Substitutions in an antibody Fv against a putative pre-16S rRNA nuclease

A tryptophan on a beta strand, next to a proline, is the most distinctive residue of this site on the putative pre-16S rRNA nuclease from Aeriscardovia sp. The site also takes in a glutamate-rich helix and a largely nonpolar helical patch. Nothing here was measured: structures and binding effects alike are computational predictions.

Target sequence: MKCMGVDLGKRRIGLALGESESLMAWPLRTVEAGGDPFFALDEVSEIAIEEGVGLVAVGLPLNMDGSFGPSARAALRWKEAFEKMVPCRVETADERLTTLSAHRELESMGMRANRHMRVVDQLSAVMILQSAMERERGRKSAGSGQ

Starting Fv: VH: QVQLQESGPGLVKPSGTLSLTCAVSGGSIPSSFDWTWVRQPPGRGLEWIGEIDRRGIPNYNPSLKSRVTISVDQSKSQFSLKLTSVTAADTAVYYCLRNRGSRSAWGQGTLVTVSS VL: DIQLTQSPSSLSASVGDRVTITCRASQSIIIFLNWYQQKPGKAPKFLIFSAKFPSSGVPSRFSGGGSGTDFTLTISSLQPEDFATYYCQQTFSTYYTFGQGTKVEIK

Predicted starting complex, target first:
Amino acid sequence: MKCMGVDLGKRRIGLALGESESLMAWPLRTVEAGGDPFFALDEVSEIAIEEGVGLVAVGLPLNMDGSFGPSARAALRWKEAFEKMVPCRVETADERLTTLSAHRELESMGMRANRHMRVVDQLSAVMILQSAMERERGRKSAGSGQ
Amino acid sequence: QVQLQESGPGLVKPSGTLSLTCAVSGGSIPSSFDWTWVRQPPGRGLEWIGEIDRRGIPNYNPSLKSRVTISVDQSKSQFSLKLTSVTAADTAVYYCLRNRGSRSAWGQGTLVTVSS
Amino acid sequence: DIQLTQSPSSLSASVGDRVTITCRASQSIIIFLNWYQQKPGKAPKFLIFSAKFPSSGVPSRFSGGGSGTDFTLTISSLQPEDFATYYCQQTFSTYYTFGQGTKVEIK
């Protein structure tokens, strides 16, 4: 099943594509949001439809203690609007550790993450999507133990 | 099925301005897109010129930035390329494309010759 | 300014040969590298994205590899229809660059 990962941001939205059976994910593109991710809702929806994805995973930026902050509530409002625009299943994915991992990956290569934010957003979307696809595979394995 | 077609003069005099239009047609016209120009001198490699996003914000090849303008007319589903102060080095096939990575739609290309 | 250098600039090979084309970036671009195929008189066709993922409809004889600064395109068994020029392209920076191209001629 083809899947899409979404790393929401006010300025930019990172997108990734993947294949749930192989657990492969790769960067797709960055969508400019201009300060409000709702301005990019149409474009992200068009991309999801064009790619024929069966699952979209939207990053959920919880506080480190697992509580909902303003960013997590904003992500849920965006996800709810997005669900009305696409024919596929849309889920949230906990991103408390994925953005930090994307920054570490760039820094381990000697790169300054703040100079490459378009790339960081896409790598974060890859990690969000990988986490969601691993959950989906674990869910199917538990169900198929029938 | 989005289709792209370049149009404009095939011959431009040195020091003049190269002006091309890319018309978008087919099916439902996308509400948002990144529009790109790429060129290829005869017998030579590809060169990315620049692109413009759905908000009208351009991003240009630094080597061409001082001479290039990309603009969008959303009411006509068209975008354009203007390249000023042309020389023989600007002779090339010019392609427009909608940038969607592996699903990008390319125009057929149009040859523009810079000659007296 | 990310420069891509392809090797070789041209080659001639027989049907059935294994062909390897390399692309070297002037700095790390992670996996943000694409490959294009261009036949004479036609627009470039997207072949490989993100270093190793084939585009839809690309024959299985085409494979991509590498990361960082060193990338390869391999044709495992060259076919007559693979006569073309191949370009790598980086999408790591905000403005894209192409390699100079590799022309593949069939003997």
């Amino acid at each position: 099943m083809k899947c899409m990962g979404v790393d929401l941001g006010k300025r930019r939205i990172g997108l990734a594509l993947g294949e749930s059976e192989s657990l492969m994910a790769w960067p797709l593109r960055t969508v400019e949001a201009g300060g409000d991710p709702f301005f990019a809702l149409d474009e992200v929806s068009e991309i999801a439809i064009e790619e024929g994805v069966g699952l979209v995973a939207v990053g959920l930026p919880l506080n480190m203690d697992g509580s909902f902050g303003p960013s997590a509530r904003a992500a849920l409002r965006w996800k709810e609007a997005f669900e009305k625009m696409v024919p596929c299943r849309v889920e949230t994915a906990d991103e408390r550790l994925t953005t930090l991992s994307a920054h570490r990956e760039l820094e381990s290569m000697g790169m300054r993450a703040n100079r490459h934010m378009r790339v960081v957003d896409q790598l974060s979307a890859v990690m969000i999507l990988q986490s969601a696809m691993e959950r989906e595979r674990g869910r199917k394995s538990a169900g198929s133990g029938q | 099925q989005v289709q792209l077609q370049e149009s404009g003069p095939g011959l431009v005099k040195p020091s003049g301005t190269l002006s091309l239009t890319c018309a978008v047609s087919g099916g439902s016209i996308p509400s948002s897109f990144d529009w790109t120009w790429v060129r290829q001198p005869p017998g030579r490699g590809l060169e990315w010129i620049g692109e413009i996003d759905r908000r009208g914000i351009p991003n240009y090849n630094p080597s061409l930035k001082s001479r290039v303008t990309i603009s969008v007319d959303q009411s006509k589903s068209q975008f354009s390329l203007k390249l000023t102060s042309v020389t023989a080095a600007d002779t090339a096939v010019y392609y427009c494309l909608r940038n969607r990575g592996s699903r990008s739609a390319w125009g057929q290309g149009t040859l523009v010759t810079v000659s007296s | 300014d990310i420069q891509l250098t392809q090797s070789p600039s041209s080659l001639s090979a027989s049907v059935g040969d294994r062909v390897t084309i390399t692309c070297r970036a002037s700095q790390s671009i992670i996996i943000f590298l694409n490959w294009y195929q261009q036949k004479p008189g036609k627009a470039p066709k997207f072949l490989i994205f993100s270093a190793k993922f084939p585009s839809s409809g690309v024959p299985s004889r085409f494979s991509g590899g590498g990361s960082g600064t060193d990338f390869t395109l391999t044709i495992s068994s060259l076919q007559p229809e693979d006569f073309a020029t191949y370009y790598c392209q980086q999408t790591f920076s905000t403005y894209y660059t192409f390699g100079q191209g590799t022309k593949v001629e069939i003997k």

HC and LC mark the binder's heavy and light chains, each numbered sequentially; residues without a chain label are the target's. In the starting model, HC arginines paired with Glu32, Glu43, Glu46, Glu50 and Glu51, while LC phenylalanines and isoleucines covered nonpolar residues including Trp26, Pro27, Met111 and Val119. Each round began from the baseline, meaning the best design so far.

Round 1 changed LC Ser50 to Gln in CDR-L2, where the serine grazed Trp26 and Pro27. The substitution was predicted to weaken affinity. No reliable pose emerged, so crowding by the longer side chain is only a guess.

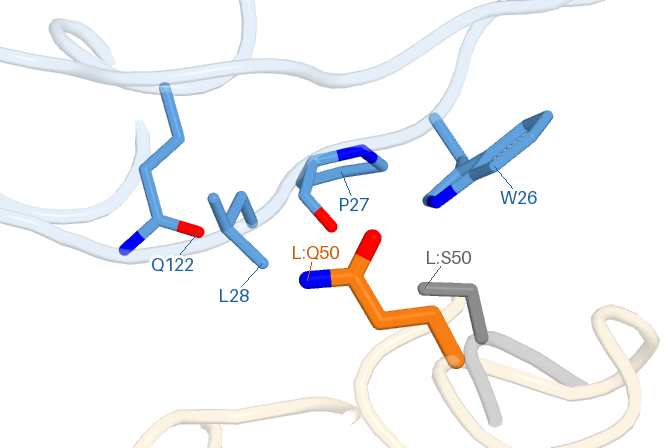
LC Ser50 to Gln overlaid on the baseline pose, with the old side chain gray, the new one orange, and target Trp26, Pro27, Leu28 and Gln122 blue. The close-ups each come from a single predicted structure, whose polar contacts are dashed; only those that persist from model to model count as bonds in the text.

Round 2 combined HC Arg54 to Ala with LC Ser50 to Asp. The CDR-H2 arginine had formed a salt bridge with Glu43, rested against Phe39 and Ala40, and hydrogen-bonded to the Phe39 backbone. Against the baseline, modelled binding was weaker. The variant could not be placed with confidence, and either substitution could have been responsible.

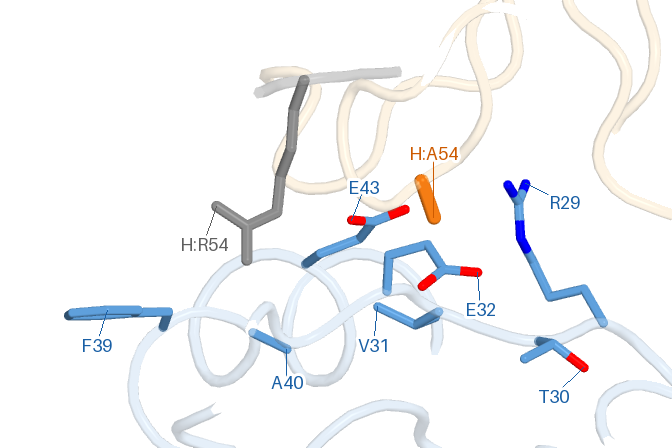
HC Arg54 to Ala overlaid on the baseline pose, near target Phe39, Ala40 and Glu43.

Round 3 took LC Phe53 to Trp, at a CDR-L2 position lying against Met24 and Trp26. Binding was expected to decrease relative to the baseline. The pose was uncertain, though the bulkier indole may have fitted this surface less well.

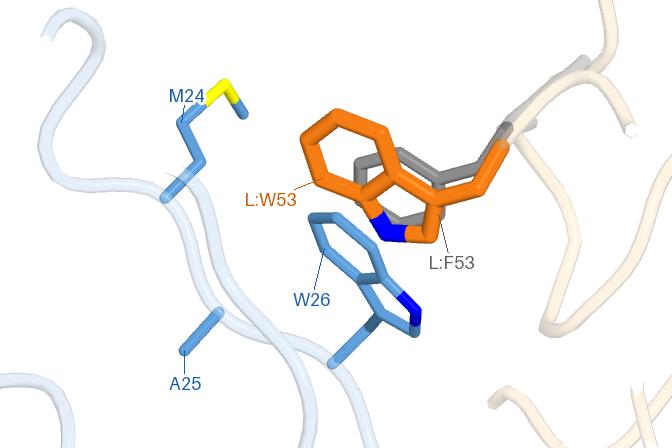
LC Phe53 to Trp, with target Met24, Ala25 and Trp26.

Round 4 changed LC Phe92 to Tyr in CDR-L3. The ring had nestled among Met111, His116 and Val119, and its backbone bonded to Arg118. With tyrosine in place, the Fv was predicted to bind worse. There was no dependable structure, but a hydroxyl could be costly to bury in such nonpolar surroundings.

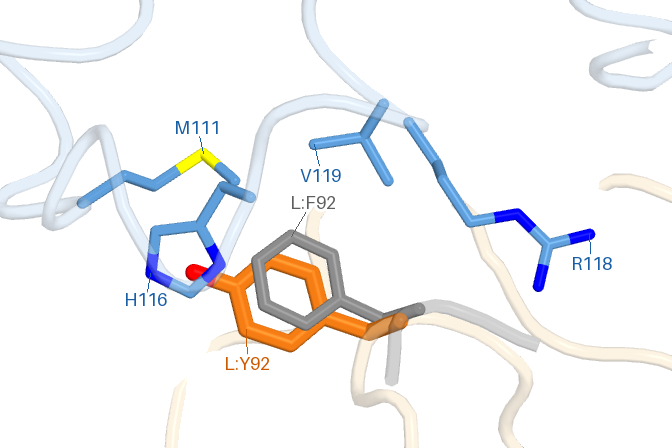
LC Phe92 to Tyr, with target Met111, His116, Arg118 and Val119.

Round 5 tried LC Tyr96 to Glu, replacing a CDR-L3 ring that only brushed Arg118. This lowered predicted affinity and left the pose unresolved. An acid near an arginine sounds attractive, but the tyrosine may have been supporting the binder's own loops.

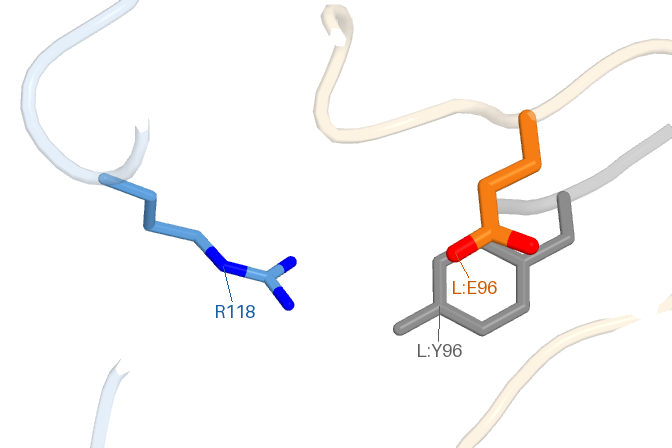
LC Tyr96 to Glu, with target Arg118.

Round 6 changed LC Ser93 to Asp, at a CDR-L3 residue whose backbone hydrogen-bonded to Arg118. Compared with the baseline, computed binding was stronger, and the substitution was carried forward. The aspartate made the same backbone bond, so the contacts do not explain the gain. Longer-range attraction to Arg115 and Arg118 is one possibility.

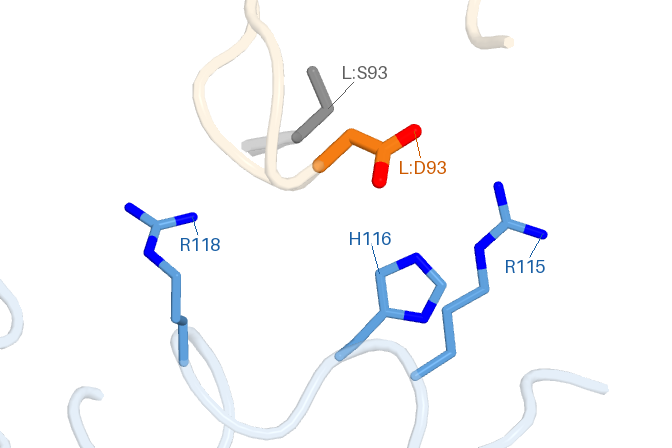
LC Ser93 to Asp, with target Arg115, His116 and Arg118.

Round 7 took HC Phe33 to Tyr in CDR-H1, where the ring had marginal contact with Arg29 and Glu43. Binding was expected to stay about level, and the baseline was unchanged. The tyrosine found no lasting partner on the target, which probably left its hydroxyl with nothing to add.

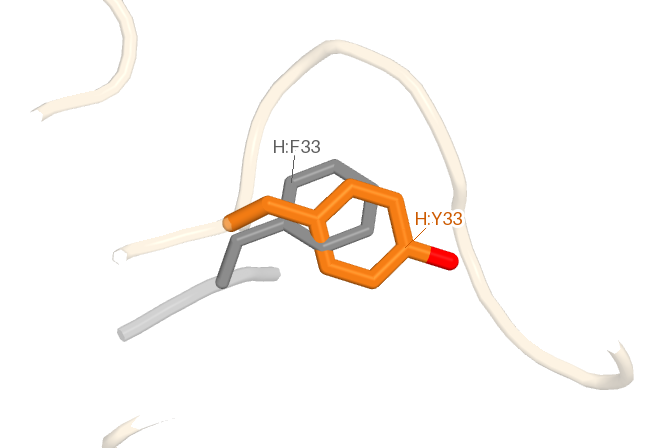
HC Phe33 to Tyr, with no target residue close enough to draw.

Round 8 changed HC Ser102 to Asn, at a CDR-H3 position with no consistent target contact. With asparagine there, the Fv was predicted to bind far better, and this became the baseline. The new side chain lay against Leu28 and hydrogen-bonded to Glu51, suggesting that the amide reached partners serine could not. Elsewhere, HC Ser32 gained contacts with Arg29 and Ile47, and HC Arg100 exchanged a like-charge approach to Arg29 for packing against it.

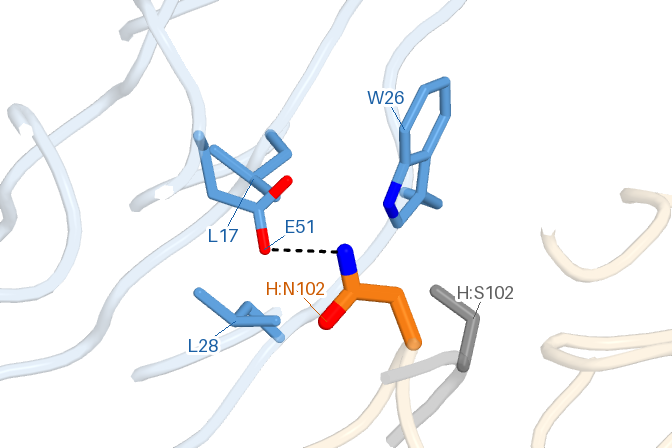
HC Ser102 to Asn, with target Leu17, Trp26, Leu28 and Glu51.

Round 9 paired HC Asn102 to Met with LC Thr91 to Tyr. The asparagine had engaged Leu28 and Glu51, while the CDR-L3 threonine skimmed Arg118. Together they weakened predicted affinity sharply. The methionine leaned on Trp26 without bonding to Glu51, the tyrosine bonded to the Pro27 backbone, and CDR-H1 lost hydrogen bonds to Glu46 and Arg29. The missing amide, the added bulk or both may have unsettled the fit.

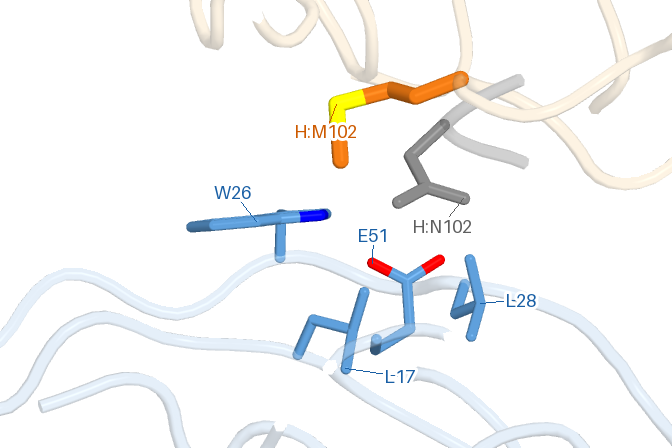
HC Asn102 to Met, with target Leu17, Trp26, Leu28 and Glu51.

Round 10 combined HC Arg100 to Asn with LC Thr94 to Trp. The CDR-H3 arginine had stretched along Leu28, Arg29 and Ile47 and formed salt bridges with Glu50 and Glu51; the CDR-L3 threonine hardly met Arg118. Versus the baseline, predicted binding was weaker. The asparagine offered only a hydrogen bond to Glu51, and the tryptophan just grazed Arg115 and Arg118. Losing the arginine's charge and reach is a likely cause, though it was not tested alone.

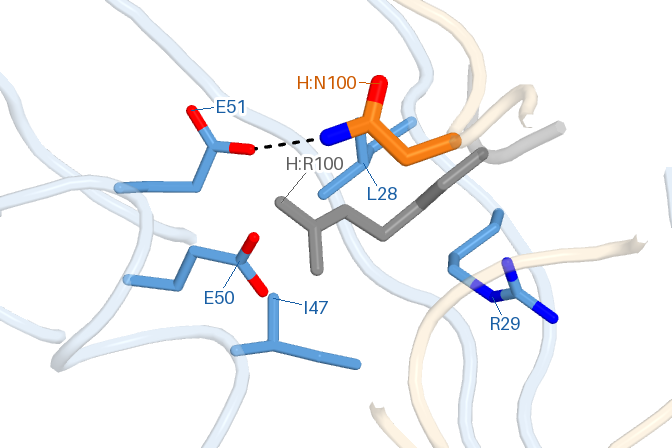
HC Arg100 to Asn, with target Leu28, Arg29, Ile47, Glu50 and Glu51.

Round 11 changed LC Phe32 to Trp in CDR-L1, where the ring sat against Pro27, Val119 and Leu123. Binding was expected to remain roughly level, so phenylalanine stayed. Tryptophan kept those contacts and added packing and a hydrogen bond with Gln122, while HC Arg54 lost its bond to the Phe39 backbone. The gains and losses may have cancelled.

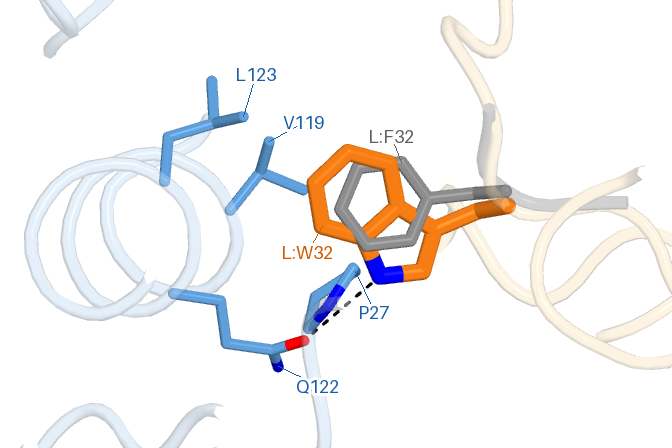
LC Phe32 to Trp, with target Pro27, Val119, Gln122 and Leu123.

Round 12 paired LC Phe32 to Glu with LC Phe53 to Tyr, altering both that ring and the one over Met24 and Trp26. With these in place, the Fv was predicted to bind far worse, and no trustworthy pose was found. A carboxylate facing nonpolar residues is a natural suspect, but the tyrosine's share is unknown.

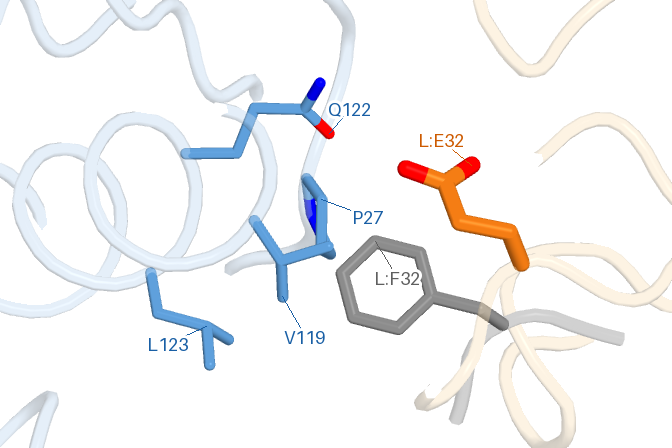
LC Phe32 to Glu, with target Pro27, Val119, Gln122 and Leu123.

Round 13 took HC Asn102 to His, replacing the amide that met Leu28 and Glu51. The substitution reduced computed affinity. Histidine still bonded to Glu51 but no longer rested on Leu28, and CDR-H1 lost backbone hydrogen bonds to Arg29 and Glu46. Shape apparently mattered here as well as the ability to donate a hydrogen bond.

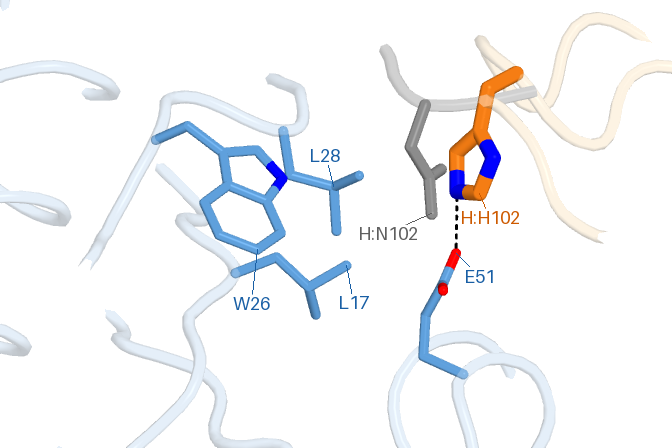
HC Asn102 to His, with target Leu17, Trp26, Leu28 and Glu51.

Round 14 combined LC Phe32 to Met with LC Thr91 to Leu. The ring had covered Pro27, Val119 and Leu123, and the threonine lightly touched Arg118. Next to the baseline, modelled binding was far weaker. Methionine retained only Val119, leucine made no stable contact, and LC Asp93 lost its backbone bond to Arg118. Poorer nonpolar coverage and a disturbed CDR-L3 could both have contributed.

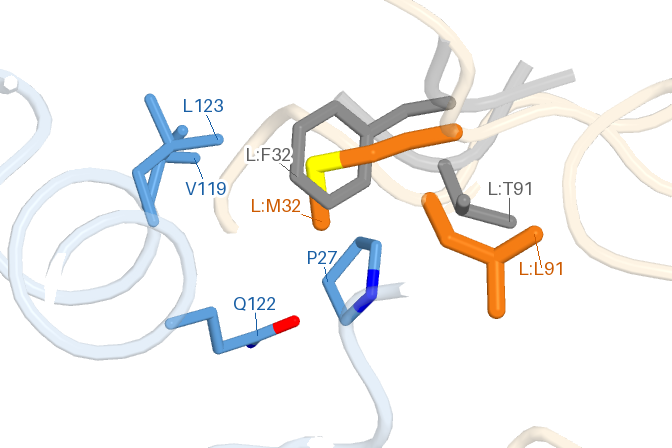
LC Phe32 to Met and LC Thr91 to Leu, with target Pro27, Val119, Gln122 and Leu123.

Round 15 changed HC Phe33 to Ile, with the ring now at the fringe of Arg29 and Glu50. Binding was expected to fall relative to the baseline. Isoleucine held no contact with the target, and LC Asp93 lost its Arg118 bond, although HC Arg98 gained a salt bridge with Glu50. Perhaps an aromatic ring helped to shape CDR-H1; the local contacts explain little.

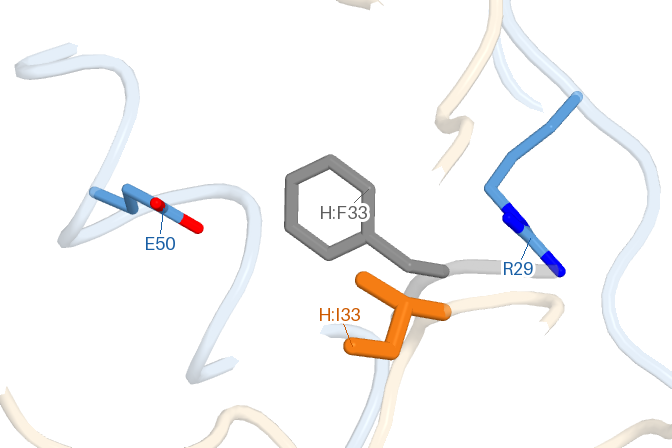
HC Phe33 to Ile, with target Arg29 and Glu50.

Round 16 paired HC Pro30 to Ser with HC Phe33 to Tyr in CDR-H1. The proline had brushed Glu46, and the ring Arg29 and Glu50. With both in place, the Fv was predicted to bind better, and both were carried forward. The serine made no persistent contact, but the tyrosine lay against Glu50 and hydrogen-bonded to it. HC Ser32 gained bonds to Arg29 and Glu43, and Glu46 traded CDR-H1 hydrogen bonds for a salt bridge with HC Arg54. Removing proline may have let the loop resettle, but tyrosine alone had been tried only on an earlier baseline, so neither substitution can take the credit.

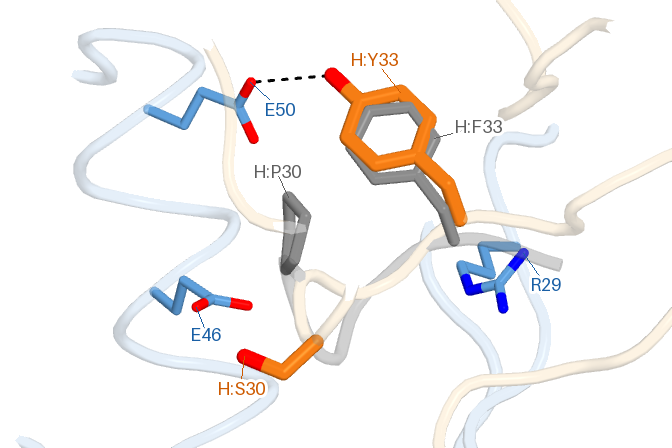
HC Phe33 to Tyr and HC Pro30 to Ser, with target Arg29, Glu46 and Glu50.

Round 17 changed LC Ser50 to Trp, at the edge of Trp26 and Pro27. This greatly weakened predicted affinity, and the baseline stood. No convincing pose was obtained. Since every variant with a larger residue here fared worse, limited room is a reasonable inference.

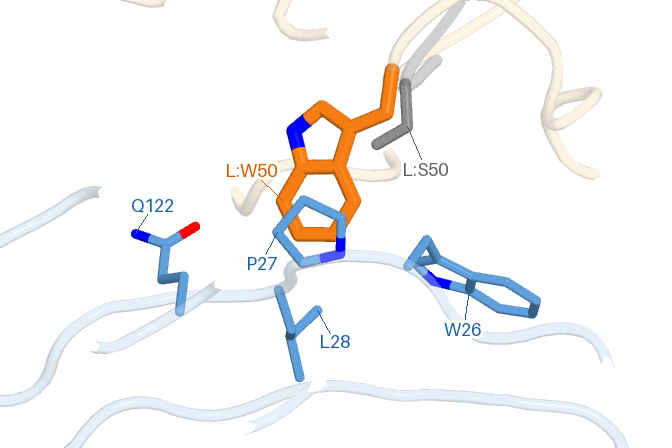
LC Ser50 to Trp overlaid on the baseline pose, near target Trp26, Pro27, Leu28 and Gln122.

The best design overall came from round 16 and carried HC Pro30 to Ser, HC Phe33 to Tyr, HC Ser102 to Asn and LC Ser93 to Asp. It was predicted to bind far better than the starting Fv, with a confidently modelled interface.

Final Fv: VH: QVQLQESGPGLVKPSGTLSLTCAVSGGSISSSYDWTWVRQPPGRGLEWIGEIDRRGIPNYNPSLKSRVTISVDQSKSQFSLKLTSVTAADTAVYYCLRNRGNRSAWGQGTLVTVSS VL: DIQLTQSPSSLSASVGDRVTITCRASQSIIIFLNWYQQKPGKAPKFLIFSAKFPSSGVPSRFSGGGSGTDFTLTISSLQPEDFATYYCQQTFDTYYTFGQGTKVEIK

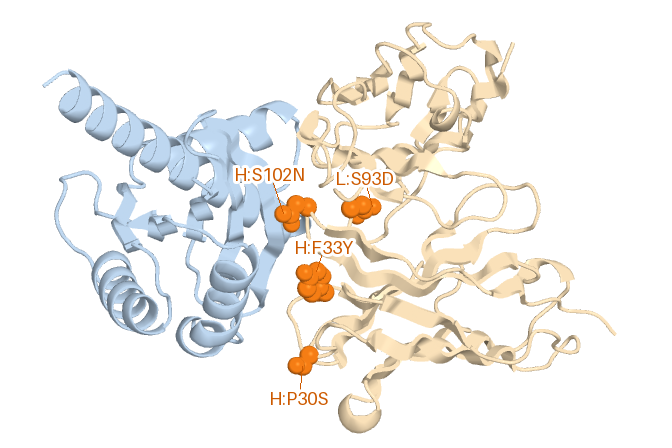
The final complex, with the target pale blue, the binder pale orange and the side chains that differ from the start as orange spheres.

Along the target's acidic helix, the predictions favor positive charge and well-placed hydrogen-bond donors. HC Arg100 and HC Tyr33 met Glu50; HC Arg100, HC Asn102 and HC Arg103 met Glu51; and HC Arg54 paired with Glu46. HC Ser32 and HC Asp34 held the nearby Arg29. The clearest preference was for a compact amide at HC position 102, which outperformed both serine and histidine.

Over the nonpolar surface, they favor aromatic rings: phenylalanine or tryptophan at LC position 32 against Pro27, Val119 and Leu123, LC Phe53 alongside LC Phe49 on Trp26, and LC Phe92 against Met111, His116 and Val119. Arg118 was held by the CDR-L3 backbone, with aspartate preferred over serine at LC position 93.

The predictions argue against enlarging LC Ser50 or LC Phe53, adding a hydroxyl to LC Phe92, putting glutamate in place of LC Tyr96, or putting isoleucine at HC position 33. Removing HC Arg54 or HC Arg100, enlarging LC Thr91 and giving up the ring at LC position 32 also looked unfavorable, though that evidence came only from paired substitutions.